Nanobody variants against a bacterial GIY-YIG protein

The target is a bacterial GIY-YIG domain-containing protein. Its site combines a helical face with a neighboring strand, which the nanobody approaches through CDR1 and CDR3.

Target: MGAYVYILRCADGSLYVGSTRDLGPRIEQHQSGRGAAYTAKRLPVELAFSQEFECISDAWAMERKLHGWSRAKRQAVIDGRFDLLPGLSTRRSAKRSTPE

Starting nanobody: QVQLQESGGGLVQAGGSLRLSCTTSGFSFVIQISSWFRQAPGEEREFVGAINRSGGSTDYADSVKGRFTISRDNAKNTFYLQMNSLKTEDTAVYYCAARPGYLYRRSDESSYRYWGQGTQVTVSS

In silico complex, binder last:
């Protein structure tokens, strides 16, 4: 295992989606303004959601899907609507009652 | 990457209370779910409870529900297990655990990436 999809909440309330093999350093890079142009202009950023995958190709597929979603759908995932994440709703997923 | 350290274990009489702490260091901000497990001698490690990053969602094993409370203080990079009404059956090594993954069942031991080394809790009659 070594692949993650994540959602950052930016200072203006926008939601940035990314993937990485190394979550800690990548989030720190975003927070220092060296992650992406989008997040660098919207500091501070905060990790709102992350999910581990066994292989990077699954993380990339999920990242591409989330990139195509509206802010409202991205927020719904943060709020625990895991049924929107194909493949994960049927395996080892947690049932959420309250979003953070 | 992320290190966990338990503290607060010890000997306590049945009916008493004890608070365990788990301090995290390193990239603590990646943690989405924090949990406690315990292992009594000769038994498999079992889930005690879990808390999400904000503290708004908790889960507990049926055997501790109503007696144990998990809480967190993100400013101190610490989460806690408050144990009340302790029973001799609560005697175990208690482990804190954490993971960056949000979606896995919180009781699934194999879903946790980071582990402390354990602290002994002994409840005498």
């Amino acid at each position: 295992m070594g692949a993650y999809v994540y959602i950052l909440r930016c200072a203006d309330g926008s939601l940035y989606v990314g993937s990485t093999r190394d979550l800690g350093p990548r989030i720190e890079q975003h927070q220092s303004g060296r992650g992406a142009a989008y997040t660098a202009k919207r500091l501070p950023v905060e990790l709102a959601f992350s999910q581990e995958f066994e292989c990077i190709s699954d993380a990339w597929a999920m990242e591409r899907k989330l990139h195509g979603w509206s802010r409202a759908k991205r927020q719904a995932v943060i709020d625990g609507r895991f049924d929107l994440l194909p493949g994960l709703s049927t395996r080892r997923s947690a049932k959420r009652s309250t979003p953070e | 990457q992320v290190q966990l350290q338990e503290s607060g274990g010890g000997l306590v009489q049945a009916g008493g209370s004890l608070r365990l702490s788990c301090t995290t260091s390193g990239f603590s901000f990646v943690i989405q779910i924090s949990s406690w497990f315990r292992q009594a001698p000769g038994e498999e490690r079992e889930f005690v409870g879990a808390i999400n990053r904000s503290g708004g969602s908790t889960d507990y094993a049926d055997s501790v529900k109503g007696r144990f409370t998990i809480s967190r203080d993100n400013a101190k990079n610490t989460f806690y297990l408050q144990m009340n009404s302790l029973k001799t059956e609560d005697t175990a090594v208690y482990y804190c655990a954490a993971r960056p993954g949000y979606l896995y069942r919180r009781s699934d031991e194999s879903s946790y990436r980071y582990w402390g080394q354990g602290t002994q809790v002994t409840v005498s009659s």

Numbering is sequential along each chain, with no antibody scheme. All structures and binding outcomes here are computed, not measured. Each design changes the baseline, the best nanobody so far, and its changes are kept only if predicted binding improves.

Phe27Met with Tyr104Glu renders the nanobody a weaker predicted binder. In the baseline, CDR1's Phe27 lies against target Gly24, Pro25 and Glu28, while CDR3's Tyr104 meets target Arg92 and hydrogen-bonds to the Glu52 backbone. Losing either ring could matter, but the variant has no reliable pose.

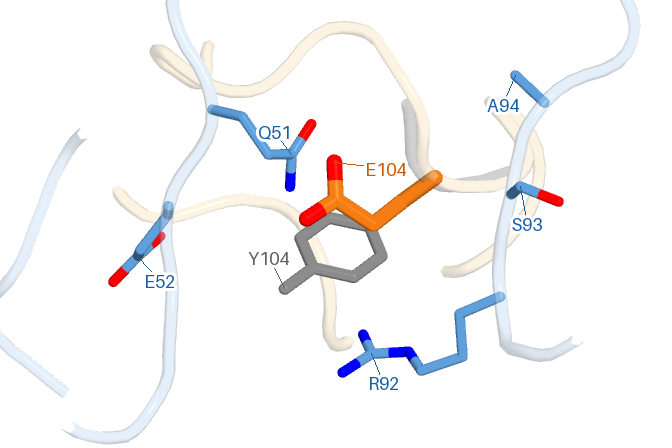
Tyr104Glu overlaid on the baseline pose near target Glu52 and Arg92, with the old side chain gray, the new orange and target residues blue. Here and below, any dashes link polar atoms that lie close in one sampled model; some don't hold up in repeat predictions, and the text doesn't count them.

Given Leu103Phe and Tyr104Leu, we would expect diminished binding. CDR3's Leu103 sits among target Phe49, Gln51, Phe82, Leu85 and Leu88. A rigid ring may fit this largely hydrophobic patch poorly, though the new contacts are uncertain.

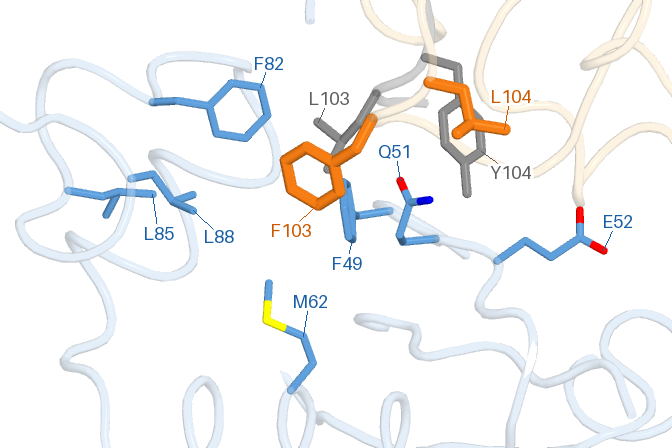
Leu103Phe and Tyr104Leu near target Phe49, Gln51 and Phe82.

The design containing Phe29Tyr and Arg53Phe is predicted to bind more loosely. Phe29 rests on target Gly24, Ile27 and Glu28, whereas CDR2's Arg53 only grazes target Leu47. Burying a hydroxyl against the helix could be costly, but no dependable pose shows this.

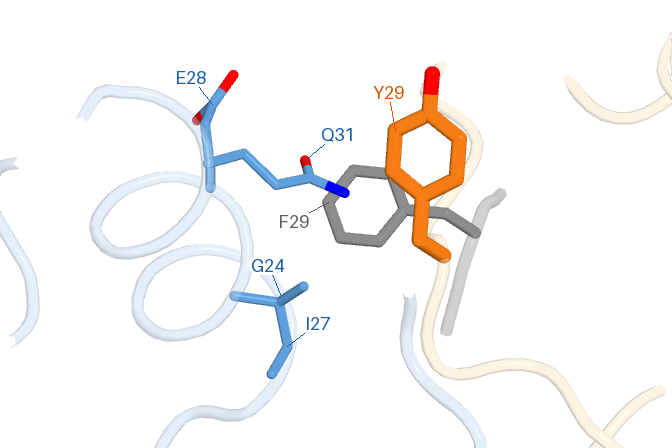
Phe29Tyr overlaid on the baseline pose near target Ile27 and Glu28.

Next come Phe29Asn, Tyr102Ser and Leu103Phe. Predicted affinity worsens. CDR3's Tyr102 covers target Phe49 and Phe82, while its backbone bonds to target Ser50 and Gln51. The new arrangement is unresolved, but trading two rings for small polar groups probably sacrifices packing.

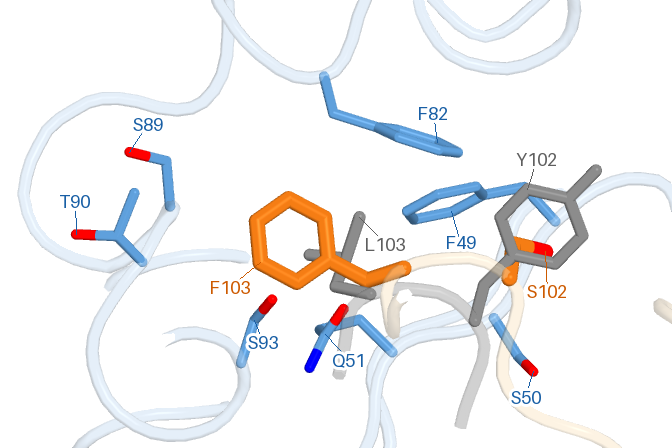
Leu103Phe and Tyr102Ser near target Phe49, Ser50 and Phe82.

Phe29Gly, Asn52Ser and Tyr104Leu make the nanobody less potent in predicted binding. CDR2's Asn52 only brushes target Glu100, so the lost aromatic contacts are likelier causes, with glycine leaving no side chain against the helix. The variant cannot be placed confidently.

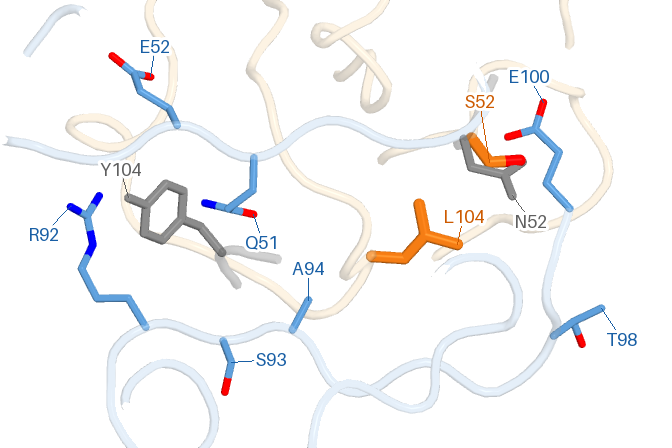
Tyr104Leu and Asn52Ser overlaid on the baseline pose near target Arg92 and Glu100.

With Tyr104His and Ser110Gln, expected binding is diminished. Both original CDR3 residues engage target Arg92, the tyrosine by packing and the serine by a hydrogen bond. Whether a smaller ring and a longer amide can do likewise is unclear.

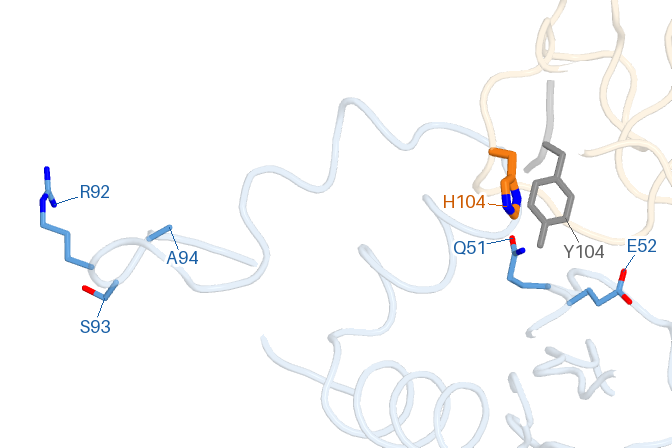
Tyr104His near target Glu52 and Arg92.

The sequence carrying Phe29Trp, Pro100Leu and Tyr104Asp binds more loosely in the prediction. CDR3's Pro100 leans on target Tyr4, and its backbone bonds to target Ser50. Leucine may relax a loop that proline holds in shape, though three changes and an uncertain pose leave the cause open.

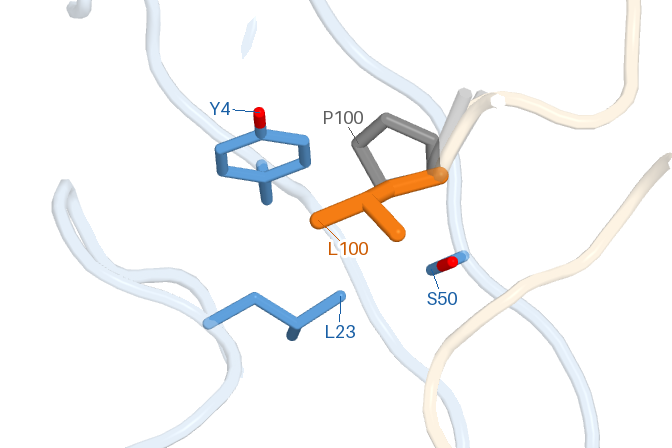
Pro100Leu near target Tyr4, Leu23 and Ser50.

Now take Tyr102Lys and Tyr104Phe. Computed affinity falls. Lysine would bring charge toward target Phe49 and Phe82, and phenylalanine lacks a hydroxyl to offer the target's Glu52 backbone. Without a trustworthy pose, both explanations remain inferences.

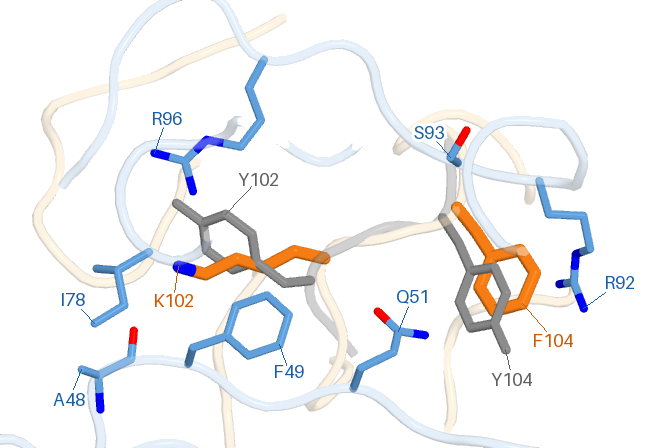
Tyr102Lys and Tyr104Phe overlaid on the baseline pose near target Phe49 and Arg92.

Phe27Glu, Gln32Arg and Ser54Arg render predicted binding weaker. CDR1's Gln32 skims the target strand from Leu47 to Ser50, and CDR2's Ser54 has no lasting partner. The new contacts are unknown, but a carboxylate seems a poor substitute for Phe27's ring over target Gly24 and Pro25.

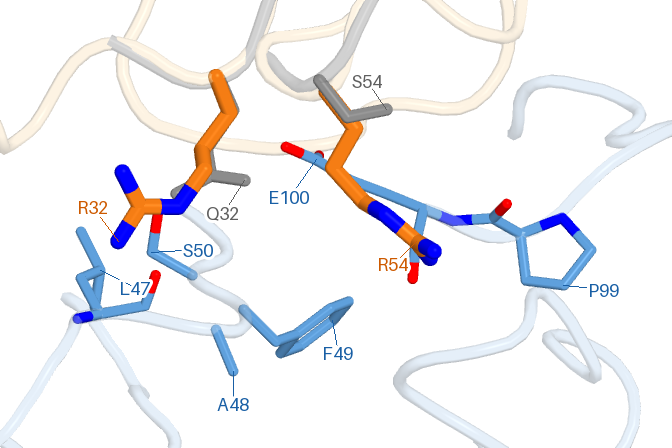
Gln32Arg and Ser54Arg overlaid on the baseline pose near target Leu47, Phe49 and Glu100.

Given Val30Ile, Gly101Ser and Ser111Thr, we would expect improved binding, and this design becomes the baseline. In CDR1, Ile30 keeps valine's contact with target Leu23 and, one carbon larger, also reaches Leu47. In CDR3, where glycine hardly met the strand, Ser101 sits against target Gln51 and hydrogen-bonds to the Glu52 backbone. Thr111 just reaches target Arg92, where serine had no regular contact. Elsewhere, Gln32 gains a hydrogen bond to target Ser50 and Phe29 loses target Gly24. Fuller hydrophobic packing and added strand bonds plausibly explain the gain, though no change is tested alone.

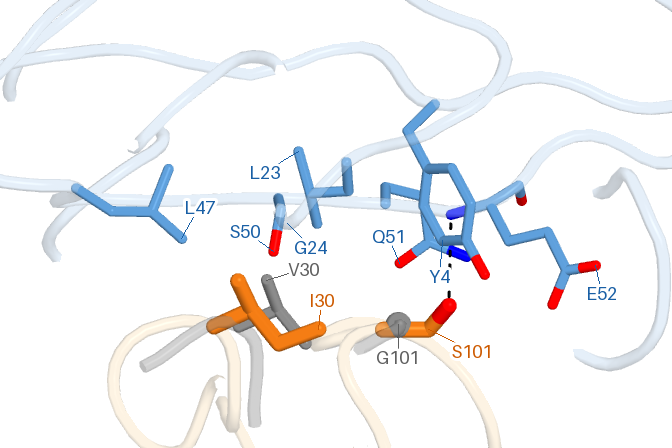
Val30Ile and Gly101Ser near target Leu23, Leu47, Gln51 and Glu52.

The design containing Ile30Trp, Ser101Arg and Arg113Lys is predicted to bind far more loosely. No convincing pose emerges. Lysine could in principle preserve the salt bridge from CDR3's Arg113 to target Glu52, so I suspect crowding by the bulkier residues at target Leu23, Leu47 and Gln51.

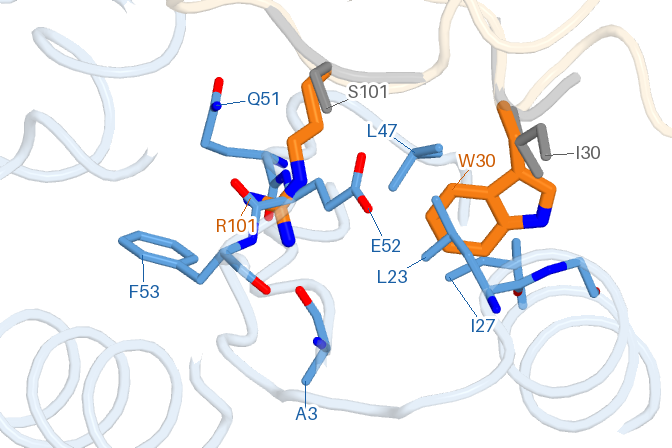
Ile30Trp and Ser101Arg overlaid on the baseline pose near target Leu23, Leu47 and Gln51.

Next are Tyr102Gln and Tyr104Leu. Predicted affinity improves, and both enter the baseline. Gln102 loses target Phe82 but keeps Phe49 and the backbone-mediated bonds to Ser50 and Gln51, adding a hydrogen bond to the target's Ile78 backbone. Leu104 gives up tyrosine's hold on target Glu52 and Arg92, merely brushing Gln51, Arg96 and Ser97. That tyrosine is evidently dispensable here, so the earlier setbacks with Tyr104Leu may reflect its companions or the older baseline.

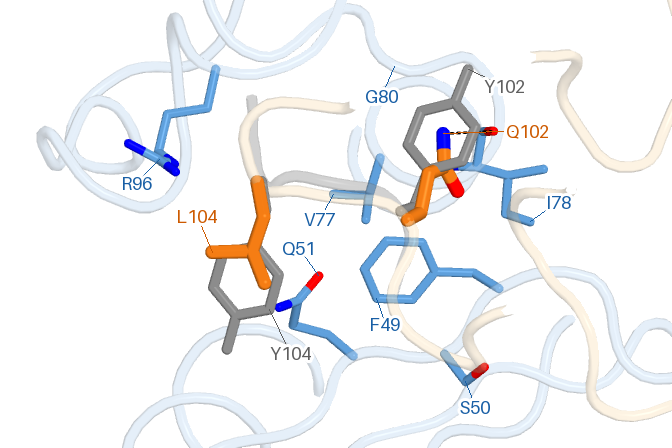
Tyr102Gln and Tyr104Leu near target Phe49, Gln51 and Ile78.

Ile30Gln with Ser57His makes the nanobody a far weaker predicted binder. CDR2's Ser57 lightly touches target Pro99 and Glu100, whereas Ile30 nestles against target Leu23 and Leu47. A polar amide beside those leucines is the likelier problem, although its placement is uncertain.

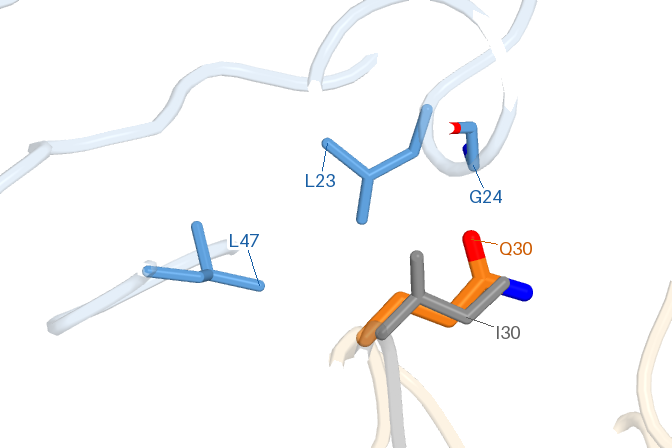
Ile30Gln near target Leu23, Gly24 and Leu47.

With Ile30Leu, Gln102Phe and Leu103Phe, expected binding is greatly diminished. Leucine alters the branching presented to target Leu23 and Leu47, Phe102 lacks an amide for target Ile78, and Phe103 adds bulk near target Phe49 and Phe82. The pose is unresolved, but hydrophobicity alone seems insufficient.

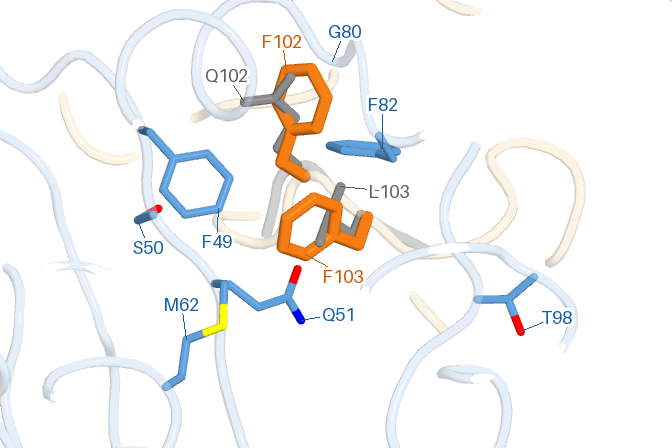
Leu103Phe and Gln102Phe near target Phe49, Gln51 and Phe82.

The sequence carrying Phe27Trp and Phe29Arg is modelled as binding much more loosely. The two phenylalanines cover target Gly24, Pro25, Ile27 and Glu28. Arginine might have paired with that glutamate, yet no credible complex appears, suggesting the helix prefers plain phenyl rings.

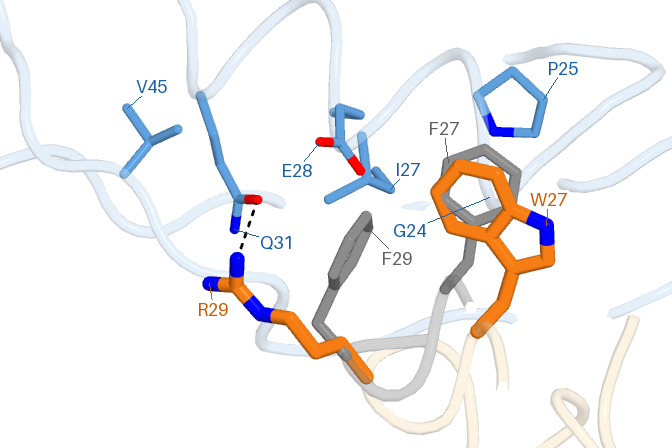
Phe27Trp and Phe29Arg near target Pro25, Ile27 and Glu28.

Consider Gln32Asp, Asp59Asn and Arg106Glu. Computed affinity drops sharply. Gln32 now lies against target Phe49 and Ser50, CDR2's Asp59 has no consistent partner, and CDR3's Arg106 grazes target Arg96 and Ser97. A short carboxylate may be costly to bury against the strand, though the new geometry is unclear.

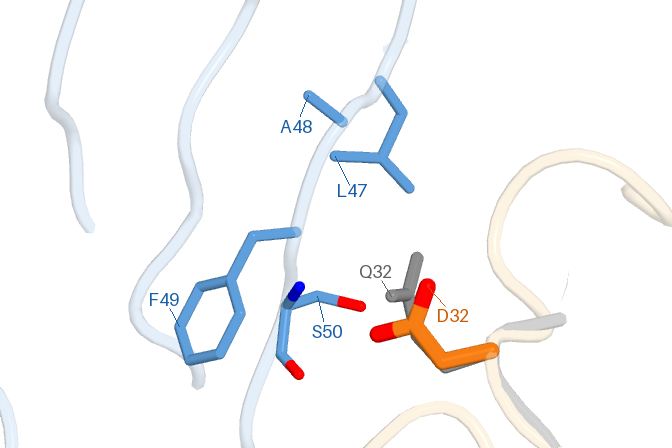
Gln32Asp overlaid on the baseline pose near target Phe49 and Ser50.

Phe29Tyr, Ser101Gly and Leu104Arg render predicted binding far weaker. Leu104 contributes little contact, so suspicion falls on the added hydroxyl near target Ile27 and the loss of serine's grip on target Gln51 and Glu52. There is no firm pose to distinguish them.

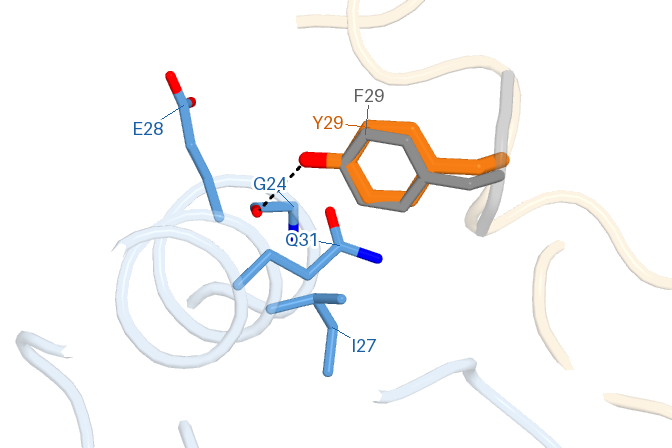
Phe29Tyr near target Ile27, Glu28 and Gln31.

Given Leu104Gly and Arg113Asp, we would expect improved binding, and both are kept. Gly104 drops leucine's faint contacts, and Asp113 replaces the salt bridge to target Glu52 with a nearby like charge, normally unfavorable. Gln102 regains target Phe82 but loses its Ile78 bond, while Leu103 exchanges target Phe49 for Ser97. Glycine may let the loop resettle, but the contacts do not really explain the gain.

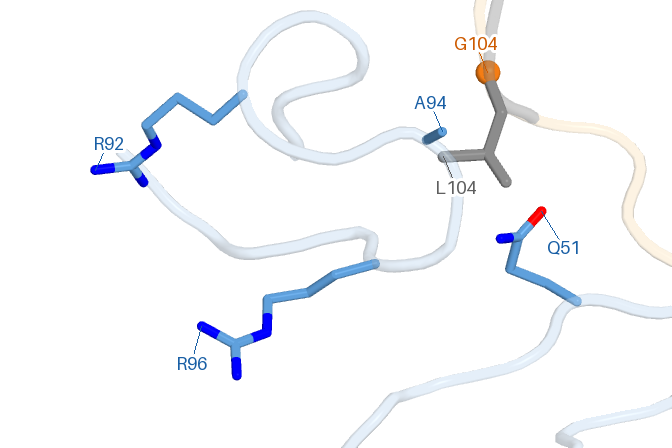
Leu104Gly near target Gln51, Arg92 and Arg96.

This design is the best overall, differing from the start by Val30Ile, Gly101Ser, Tyr102Gln, Tyr104Gly, Ser111Thr and Arg113Asp. Its predicted binding is far better than the start's, with moderate confidence in the interface.

Final nanobody: QVQLQESGGGLVQAGGSLRLSCTTSGFSFIIQISSWFRQAPGEEREFVGAINRSGGSTDYADSVKGRFTISRDNAKNTFYLQMNSLKTEDTAVYYCAARPSQLGRRSDESTYDYWGQGTQVTVSS

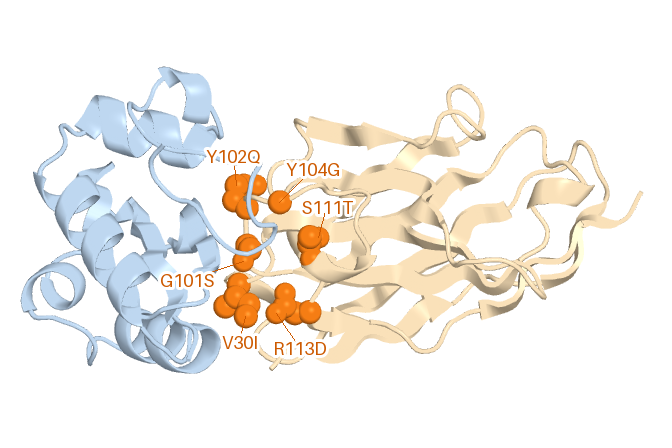
The final complex, with the target pale blue, the nanobody pale orange and side chains that differ from the start as orange spheres.

The predictions favor a hydrophobic CDR1, with Phe27 and Phe29 on the target helix and Ile30 against target Leu23 and Leu47, alongside neutral Gln32 at target Phe49. In CDR3, they favor Pro100 against target Tyr4, small polar Ser101, and Gln102 and Leu103 against target Phe82. This stretch hydrogen-bonds along target Ser50 to Glu52, largely through backbone atoms. Binder position 104 can do without a side chain and 113 without its salt bridge, at least together. Designs that put charge, polarity or much more bulk on CDR1's hydrophobic positions, charge at 32, or phenylalanine at 103 all fare worse in prediction. Those are the changes to avoid, bearing in mind that each appears only in combination with others.